# How an antibody Fv meets a Ralstonia phage tail protein, one substitution at a time

The starting design was an antibody Fv, a heavy and a light variable domain, set against a phage tail protein from Ralstonia (the sequence may be a single domain of it). Both chains touched the target, the heavy chain largely through CDR-H2 and the light chain through all three of its loops. Every structure here is a computed model, and the binding effects, plausible as they may be, are predictions and not measurements.

Residues are numbered sequentially along each chain as shown, not by an antibody scheme. "The parent" means the best design so far, and each variant was compared with it.

Target sequence: MTTFYRDADIPAMLADFGVPVAFDGITDQKGIVDYVDSVTLKENGIAGVVNKAITVQLQTSAFPSLVANNAIQKRIVVDGVTYTVRDRLQQTDGAMTHLLCTN

Starting design: VH: DVQLQQSGAELVRPGASVKLSCKASGYTKGPGVMHWVKQTPVHGLEWIGAINLERDRAAYSQKFKGKATKTADKSSSTAYMELRSLTSEDSAVYYCTIQVQKRNHVRYWGQGTLVTVSS VL: DIVMTQSPKSMSMSVGERVTLSCKASENLLYRISWYQQKPEQSPKLLIYGIRTRFTGVPDRFTGSGSATDFTLTLSSVQAEDLADYYCGQDSLLFMTFGAGTKLELK

Here is the predicted structure of the unmutated complex.
Amino acid sequence: MTTFYRDADIPAMLADFGVPVAFDGITDQKGIVDYVDSVTLKENGIAGVVNKAITVQLQTSAFPSLVANNAIQKRIVVDGVTYTVRDRLQQTDGAMTHLLCTN
Amino acid sequence: DVQLQQSGAELVRPGASVKLSCKASGYTKGPGVMHWVKQTPVHGLEWIGAINLERDRAAYSQKFKGKATKTADKSSSTAYMELRSLTSEDSAVYYCTIQVQKRNHVRYWGQGTLVTVSS
Amino acid sequence: DIVMTQSPKSMSMSVGERVTLSCKASENLLYRISWYQQKPEQSPKLLIYGIRTRFTGVPDRFTGSGSATDFTLTLSSVQAEDLADYYCGQDSLLFMTFGAGTKLELK
């Protein structure tokens, strides 16, 4: 039960469950969105969150900034809303990257 | 509110198949993702897979690929899971659970279906 | 490949005691951690999400805390109705991952 992403047909899951994402000049991709409690972020030293905080899961290979691990502070549009990337975590197998985004 | 009603308990013989159902009601809008979770005393809660109720498309954990098949009936808001080639290792309580899209932290669980595999 | 490790496996408590349950993740969850309560003969119920946010109706004696990979659930004063199994987990649209659980028993 530790190999979920490889066996879950990740591109199909993103297409079926994801929301539109525009990032790195790429506009034809989707991501899986979770909303993050702003109180939780503030208490962990991520101050200044005024509006929303989300995590978005993206296929790493689809975005040059994710492959290069150079996404922090860049702008990303998620489901029509613009955010700034604050943190990232690439999953162990490298296939997916999780971004913490705020606006 | 969302309510999930699961099919009744099953007593089946080894080698047989069983088809479990989970009907969502009170479900408001947008594509819902129905997850299936197995629970045994030995392994605790194990994720089996998920299905998009809108598109009748499924994903499976590695462990359950080939064992479980998930389908959906959009018109009745019902997800199905078929378990095949049953062994005693498949005896468990099976839950369906749904996370309402765009309210990702709100999650509802069905009451569980006990499956007992015995000769 | 996320592994959630819970401790202790079980504990026996008296009403009114303070309890702390531990959950460690093999990877940073980026705040995507939840706690579930499962009472005997019942389905799991969401208690806490986003590390520390209580779900609607959850008593304030339940407190989540932690960061990165180390998380705790604290009950400030255990009540008889808190007899249950407690699970931590990652919970998303894509998949779910759970710890093995902690059984809370009354003496």

In the starting model, heavy Val33 and Asn52 lay against target Phe17, while heavy Arg55 and Arg57 sat at target Asp16. Light Tyr31 nestled among target Val36, Thr40, Asn44 and Leu100. Light Arg52 paired with target Glu43, and light Phe95 covered target Phe4 and Tyr5.

## CDR-H2, CDR-L1 and the tip of CDR-L3

The first variant carried two substitutions, heavy R57D and light F95L, and computed binding went down, so the parent stayed. Heavy Arg57 had formed a salt bridge with target Asp16, and light Phe95 had rested on target Phe4 and Tyr5. Neither replacement could be placed reliably. Asp57 would bring a negative charge towards the negative Asp16, a likely liability, but the pair was never separated.

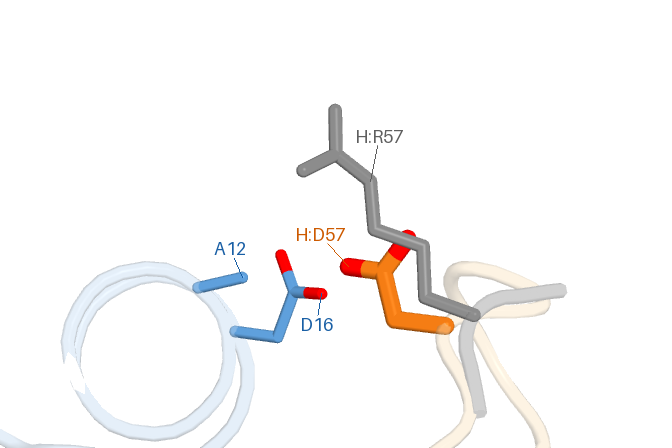
Heavy R57D laid onto the earlier design's pose, with the old side chain in gray, the new one in orange and target Ala12 and Asp16 in blue. Only one of the repeated predictions is pictured each time, with dashes for its possible hydrogen bonds; some don't hold up in repeat predictions, and the text doesn't count them.

Next came light L30I, which left computed binding about level, and the parent was kept. Leu30 had sat against target Leu89 and His98, and Ile30 did the same. The pose shifted around it: light Tyr31 picked up target Asp34 and Thr55 but let go of Asn44, and light Asn28 lost Leu89. One greasy side chain replaced another of the same size, which probably explains the small effect.

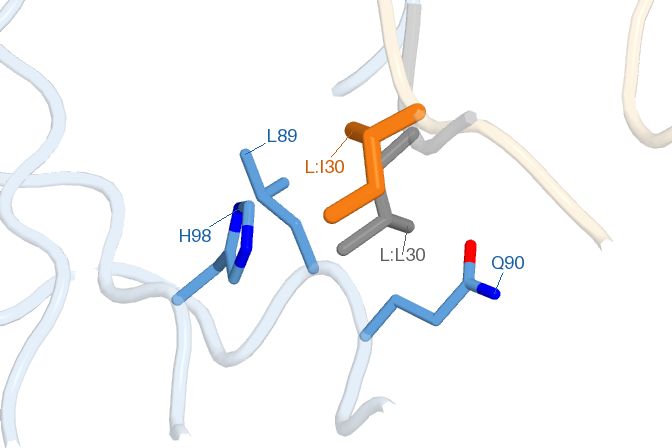
Light L30I, with the old binder laid onto the new pose, beside target Leu89, Gln90 and His98.

Light E27Q also made no real difference to computed binding, so it was not carried forward. Glu27 had hydrogen-bonded to target Thr92. Gln27 kept that bond and added contact with target Gln91, while light Arg52 gained a hydrogen bond to target Asn44. The negative charge seems not to have mattered here, perhaps because either polar side chain can hydrogen-bond to Thr92.

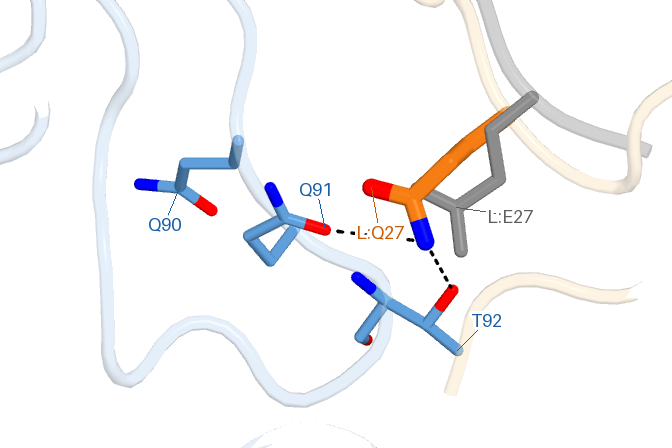
Light E27Q beside target Gln90, Gln91 and Thr92.

Light F95P was expected to reduce affinity sharply, and it was dropped. The parent's Phe95 touched target Phe4 and Tyr5, whereas the model gave Pro95 no dependable position. Proline stiffens the backbone, so it may have disturbed the loop itself; the contacts alone cannot confirm that.

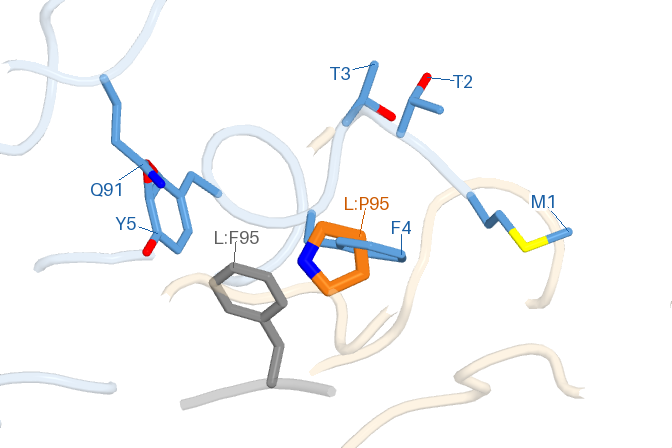
Light F95P laid onto the earlier design's pose, near target Met1, Thr2, Thr3, Phe4, Tyr5 and Gln91.

## CDR-H1, CDR-L1 and CDR-L3

Heavy V33L and heavy Q101L were made together, with computed binding essentially unchanged and the parent retained. Val33 had lain against target Phe17, and Leu33 still did. Gln101 had only grazed Phe17 and Val19, and Leu101 had no lasting contact. Elsewhere, light Arg32 exchanged a hydrogen bond to target His98 for a salt bridge with Asp34, and light Gly50 lost its backbone hydrogen bond to Thr40. Position 33 probably tolerated the swap because both side chains are hydrophobic.

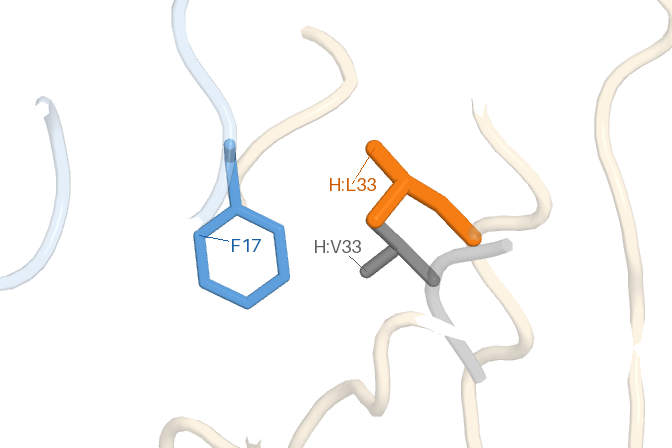
Heavy V33L beside target Phe17.

With light Y31E, computed binding went down, and the variant was set aside. Tyr31 had been in contact with target Val36, Thr40, Asn44 and Leu100; Glu31 had no trustworthy placement. Swapping an aromatic ring for a charged side chain near Val36 and Leu100 likely gave up favorable hydrophobic contact.

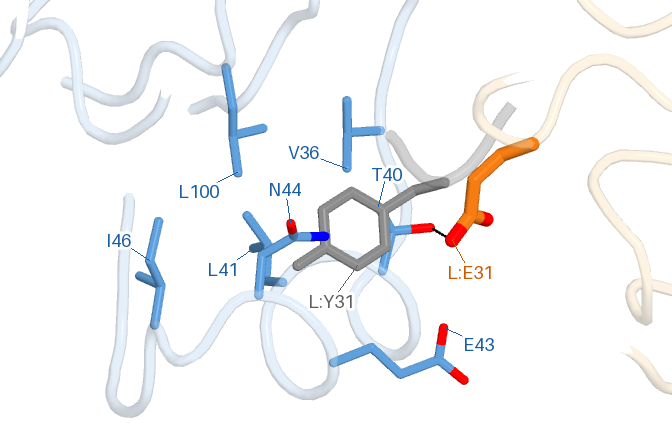
Light Y31E near target Val36, Thr40, Leu41, Glu43, Asn44, Ile46 and Leu100.

Light F95Q was expected to enhance affinity, and it became the new parent. Where Phe95 had touched target Phe4 and Tyr5, Gln95 kept only Phe4. Light Arg32 now also lay against target Asp34. With less contact at the substituted position itself, the model does not clearly explain the gain.

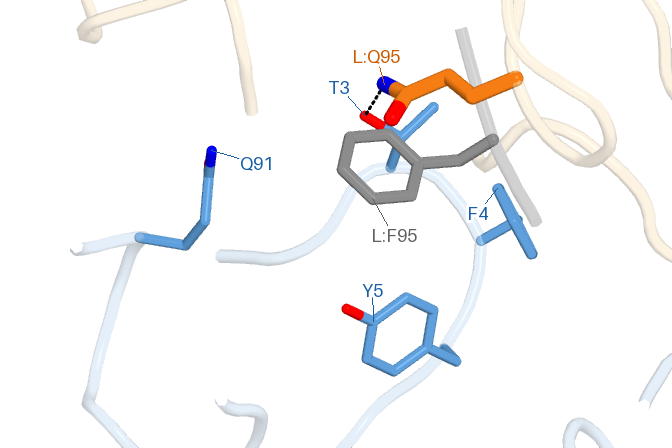
Light F95Q near target Thr3, Phe4, Tyr5 and Gln91.

## The CDR-H2 base, light framework and CDR-L1

The next variant joined heavy A50Q to light Y49E. Computed binding went down and the parent held. Ala50 had brushed target Phe17, but Gln50 only brushed Tyr5. Light Tyr49 had rested on target Asp37, and Glu49 found no steady partner. The pose moved: heavy Arg55 gained a salt bridge with target Asp16, but heavy Trp47 lost Phe4 and heavy Asn52 lost its bond to the Asp16 backbone. A negative Glu49 near Asp37 may have been unfavorable, though the two substitutions cannot be told apart.

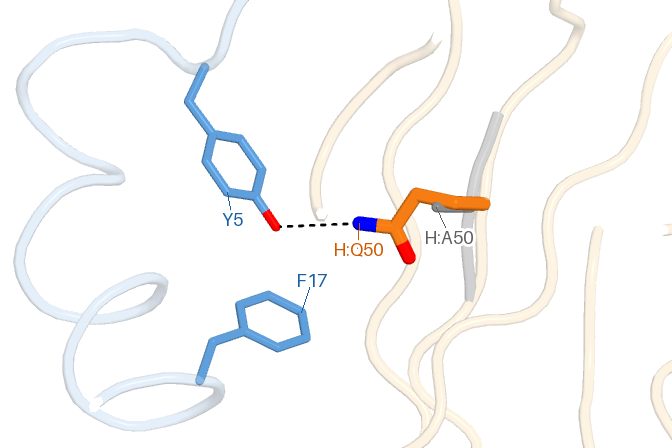
Heavy A50Q, with the old binder laid onto the new pose, beside target Tyr5 and Phe17.

Light L30V plus light L93F was likewise expected to reduce affinity, so neither was adopted. Val30 kept the contact with target Leu89. Leu93 had sat against target Ile32 and made a backbone hydrogen bond to Asp34; Phe93 moved to Gln91 instead. Light Tyr31 gained bonds to Asp34 and Thr55 as the pose shifted, but lost Asn44. The larger Phe93 may have crowded the site, although the pair leaves the cause open.

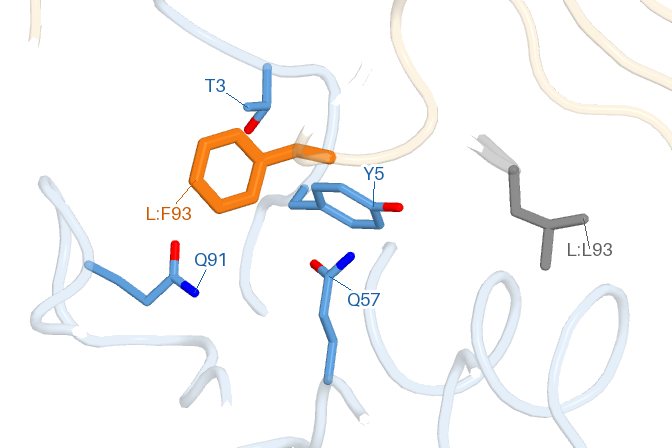
Light L93F, with the old binder laid onto the new pose, near target Thr3, Tyr5, Gln57 and Gln91.

Then heavy R57K and light Y31F were combined; computed binding went up, and both passed into the new parent. Arg57 had both touched target Asp16 and formed a salt bridge with it, whereas Lys57 kept only the touch. Tyr31 had met target Asn44 and Leu100; Phe31 met Val36, Thr40, Asn44 and Ile46. Heavy His105 gained contact with target Asp34 and Tyr35, and heavy Lys102 with Tyr35. Phe31, lacking tyrosine's hydroxyl, may suit its hydrophobic neighbors better, but the gain belongs to the pair.

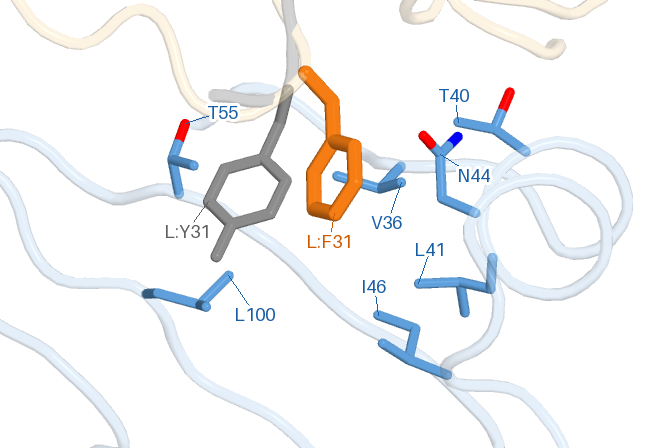
Light Y31F near target Val36, Thr40, Leu41, Asn44, Ile46, Thr55 and Leu100.

## CDR-H3 and the middle of CDR-L3

Heavy Q101I and heavy K102P together sent computed binding down, leaving the parent in place. Gln101 had lain on target Tyr35, and Ile101 kept no steady contact. Lys102 had touched Tyr35 and formed a salt bridge with target Asp79; Pro102 kept only Tyr35. Heavy His105 also lost its contacts with Asp34 and Tyr35. Losing the positive charge opposite Asp79 is one plausible cause.

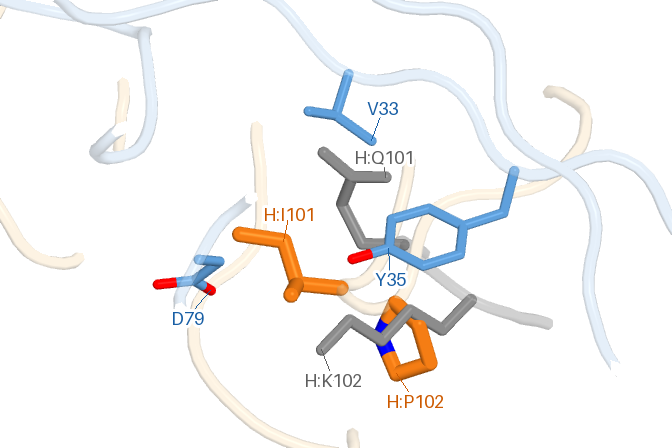
Heavy K102P and Q101I beside target Val33, Tyr35 and Asp79.

Heavy H105S with light S92F came out about even with the parent and was not kept. Ser105 gave up His105's contacts with target Asp34 and Tyr35, including a hydrogen bond to the Tyr35 backbone. Ser92 had skimmed Asp34, while Phe92 settled on target Leu89 and His98, and light Arg32 gained a salt bridge with Asp34. This pair alone could not show whether the two changes offset each other.

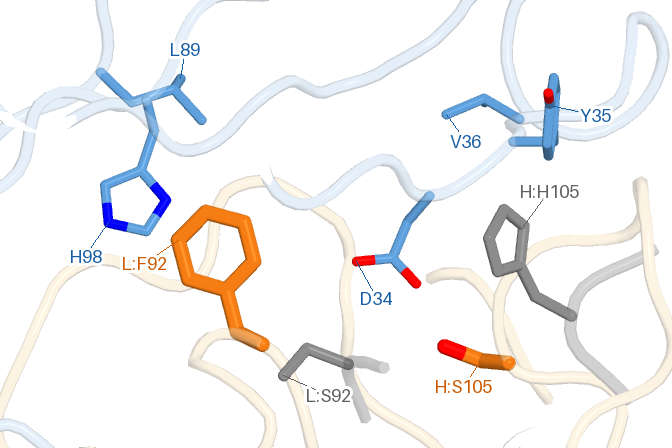
Light S92F and heavy H105S near target Asp34, Tyr35, Val36, Leu89 and His98.

Light S92F was then modelled alone, and it too left computed binding roughly where it was; the parent remained. Phe92 lay against target Thr55 and His98, and the salt bridge between light Arg32 and Asp34 appeared again. Since the earlier pair was also neutral, H105S probably cost little in that setting. The added aromatic contact brought no clear benefit by itself.

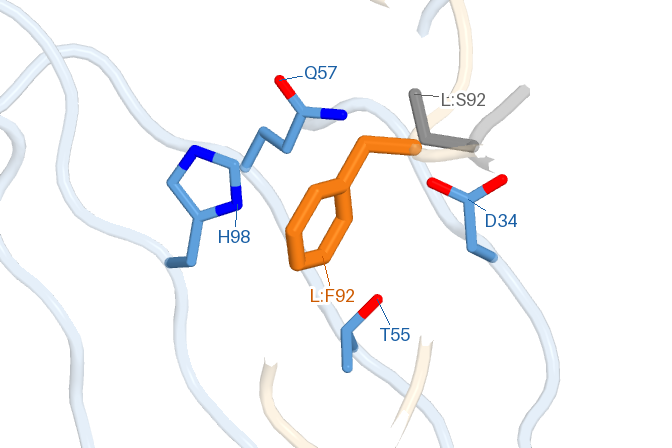
Light S92F near target Asp34, Thr55, Gln57 and His98.

Light S92F returned alongside light L93T. Computed binding went up, and the double variant became the parent. Phe92 now touched target Leu89, Gln91 and His98, with a backbone hydrogen bond to Gln57. Thr93 gave up Leu93's contact with Ile32 and its backbone bond to Asp34, only skimming Gln57 and Gln91. Heavy His105 lost its contacts with Asp34 and the Tyr35 backbone. The smaller Thr93 may have let Phe92 settle better, but L93T was never tried alone.

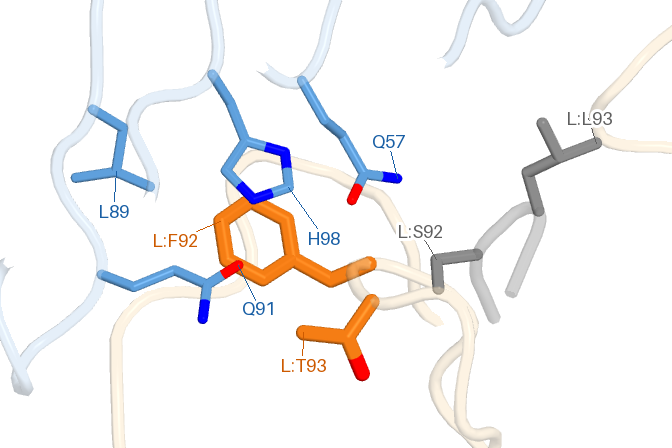
Light S92F and L93T, with the old binder laid onto the new pose, beside target Gln57, Leu89, Gln91 and His98.

## CDR-L2, the CDR-H2 base and the CDR-L3 tip

Light R52K was predicted to be neutral, and the parent was kept. Arg52 had contacted target Glu43, hydrogen-bonded to its backbone and also bonded to Asn44. Lys52 kept both Glu43 interactions and lost the one to Asn44. Both side chains are positive, which probably preserved the attraction to Glu43.

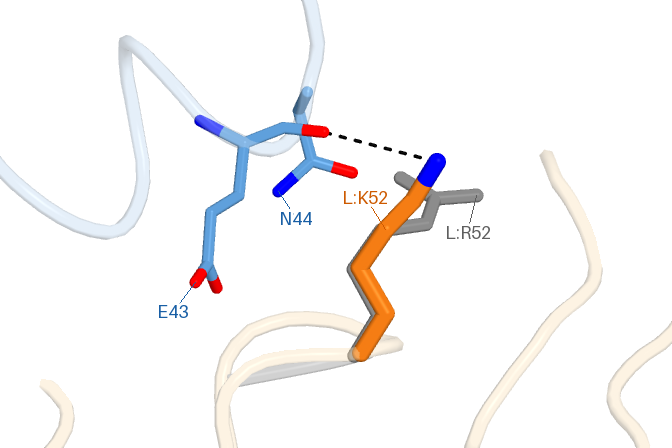
Light R52K beside target Glu43 and Asn44.

For heavy A50D, computed binding went down by a wide margin, and the parent was retained. Ala50 had lain against target Phe17; Asp50 had no steady contact. The pose shifted, heavy Asn52 lost its contact with Phe17, and heavy Arg55 gained a salt bridge with target Asp16 without rescuing the result. A charged side chain probably fits poorly where a small, nonpolar one had met an aromatic ring.

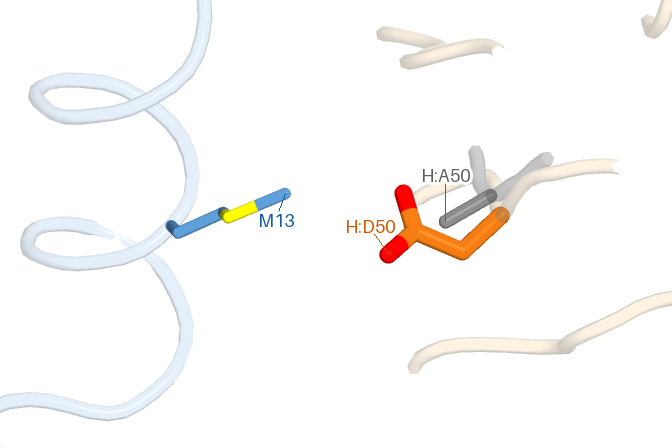
Heavy A50D, with the old binder laid onto the new pose, near target Met13.

Light Q95E had no appreciable effect on computed binding, so Gln95 stayed. It had barely reached target Phe4, and Glu95 made no lasting contact. With so little interaction to lose, the added charge probably had little to act on.

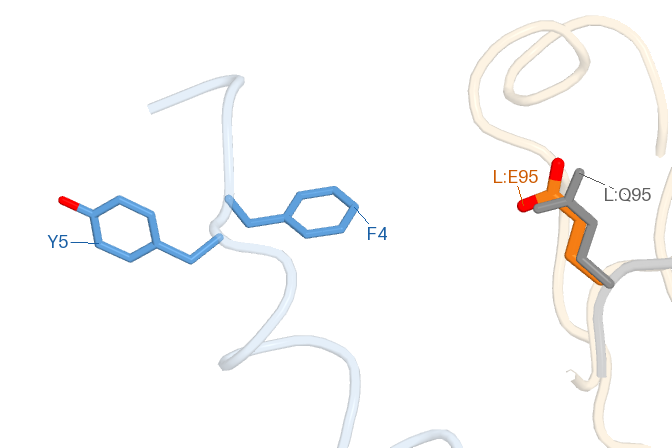
Light Q95E near target Phe4 and Tyr5.

The best design overall was therefore the parent carrying heavy R57K and light Y31F, S92F, L93T and F95Q. Its computed binding was far better than the starting design's, and its interface was modelled with confidence.

Best design: VH: DVQLQQSGAELVRPGASVKLSCKASGYTKGPGVMHWVKQTPVHGLEWIGAINLERDKAAYSQKFKGKATKTADKSSSTAYMELRSLTSEDSAVYYCTIQVQKRNHVRYWGQGTLVTVSS VL: DIVMTQSPKSMSMSVGERVTLSCKASENLLFRISWYQQKPEQSPKLLIYGIRTRFTGVPDRFTGSGSATDFTLTLSSVQAEDLADYYCGQDFTLQMTFGAGTKLELK

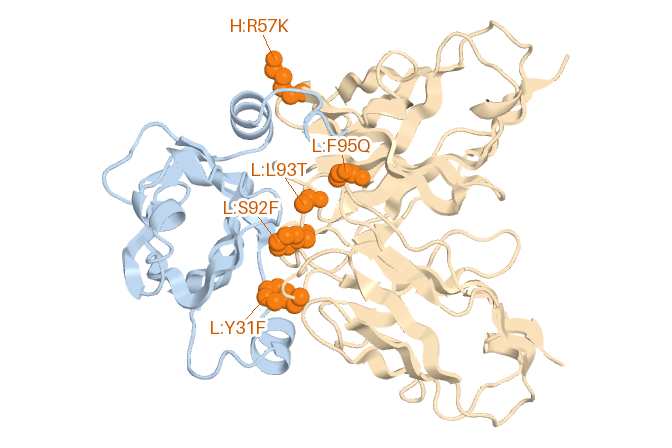
The whole final complex, with the target in pale blue, the binder in pale orange and the side chains that differ from the start as orange spheres.

## What this target wants from a binder

On the heavy side, the predictions favor a small, uncharged residue at position 50 beside target Phe17: Asp was strongly disfavored, and Gln appeared only in a losing pair. Position 33 wants a hydrophobic side chain, with Val and Leu both apparently acceptable. At 57, next to target Asp16, a positive residue looks sensible, since Lys was in a winning pair and Asp in a losing one, but neither was isolated. In CDR-H3, avoid combining Ile101 with Pro102; which of them did the harm is unknown.

On the light side, position 31 wants an aromatic ring near target Val36, Thr40 and Leu100, and Glu should be avoided. Position 52 wants a positive charge at target Glu43, from Arg or Lys. Leu or Ile serves at 30, and Glu or Gln at 27. Phe92 paid off only with Thr93, while Phe93 appeared in a losing pair. At 95, Gln was favored over Phe and Glu matched Gln, but Pro should be avoided.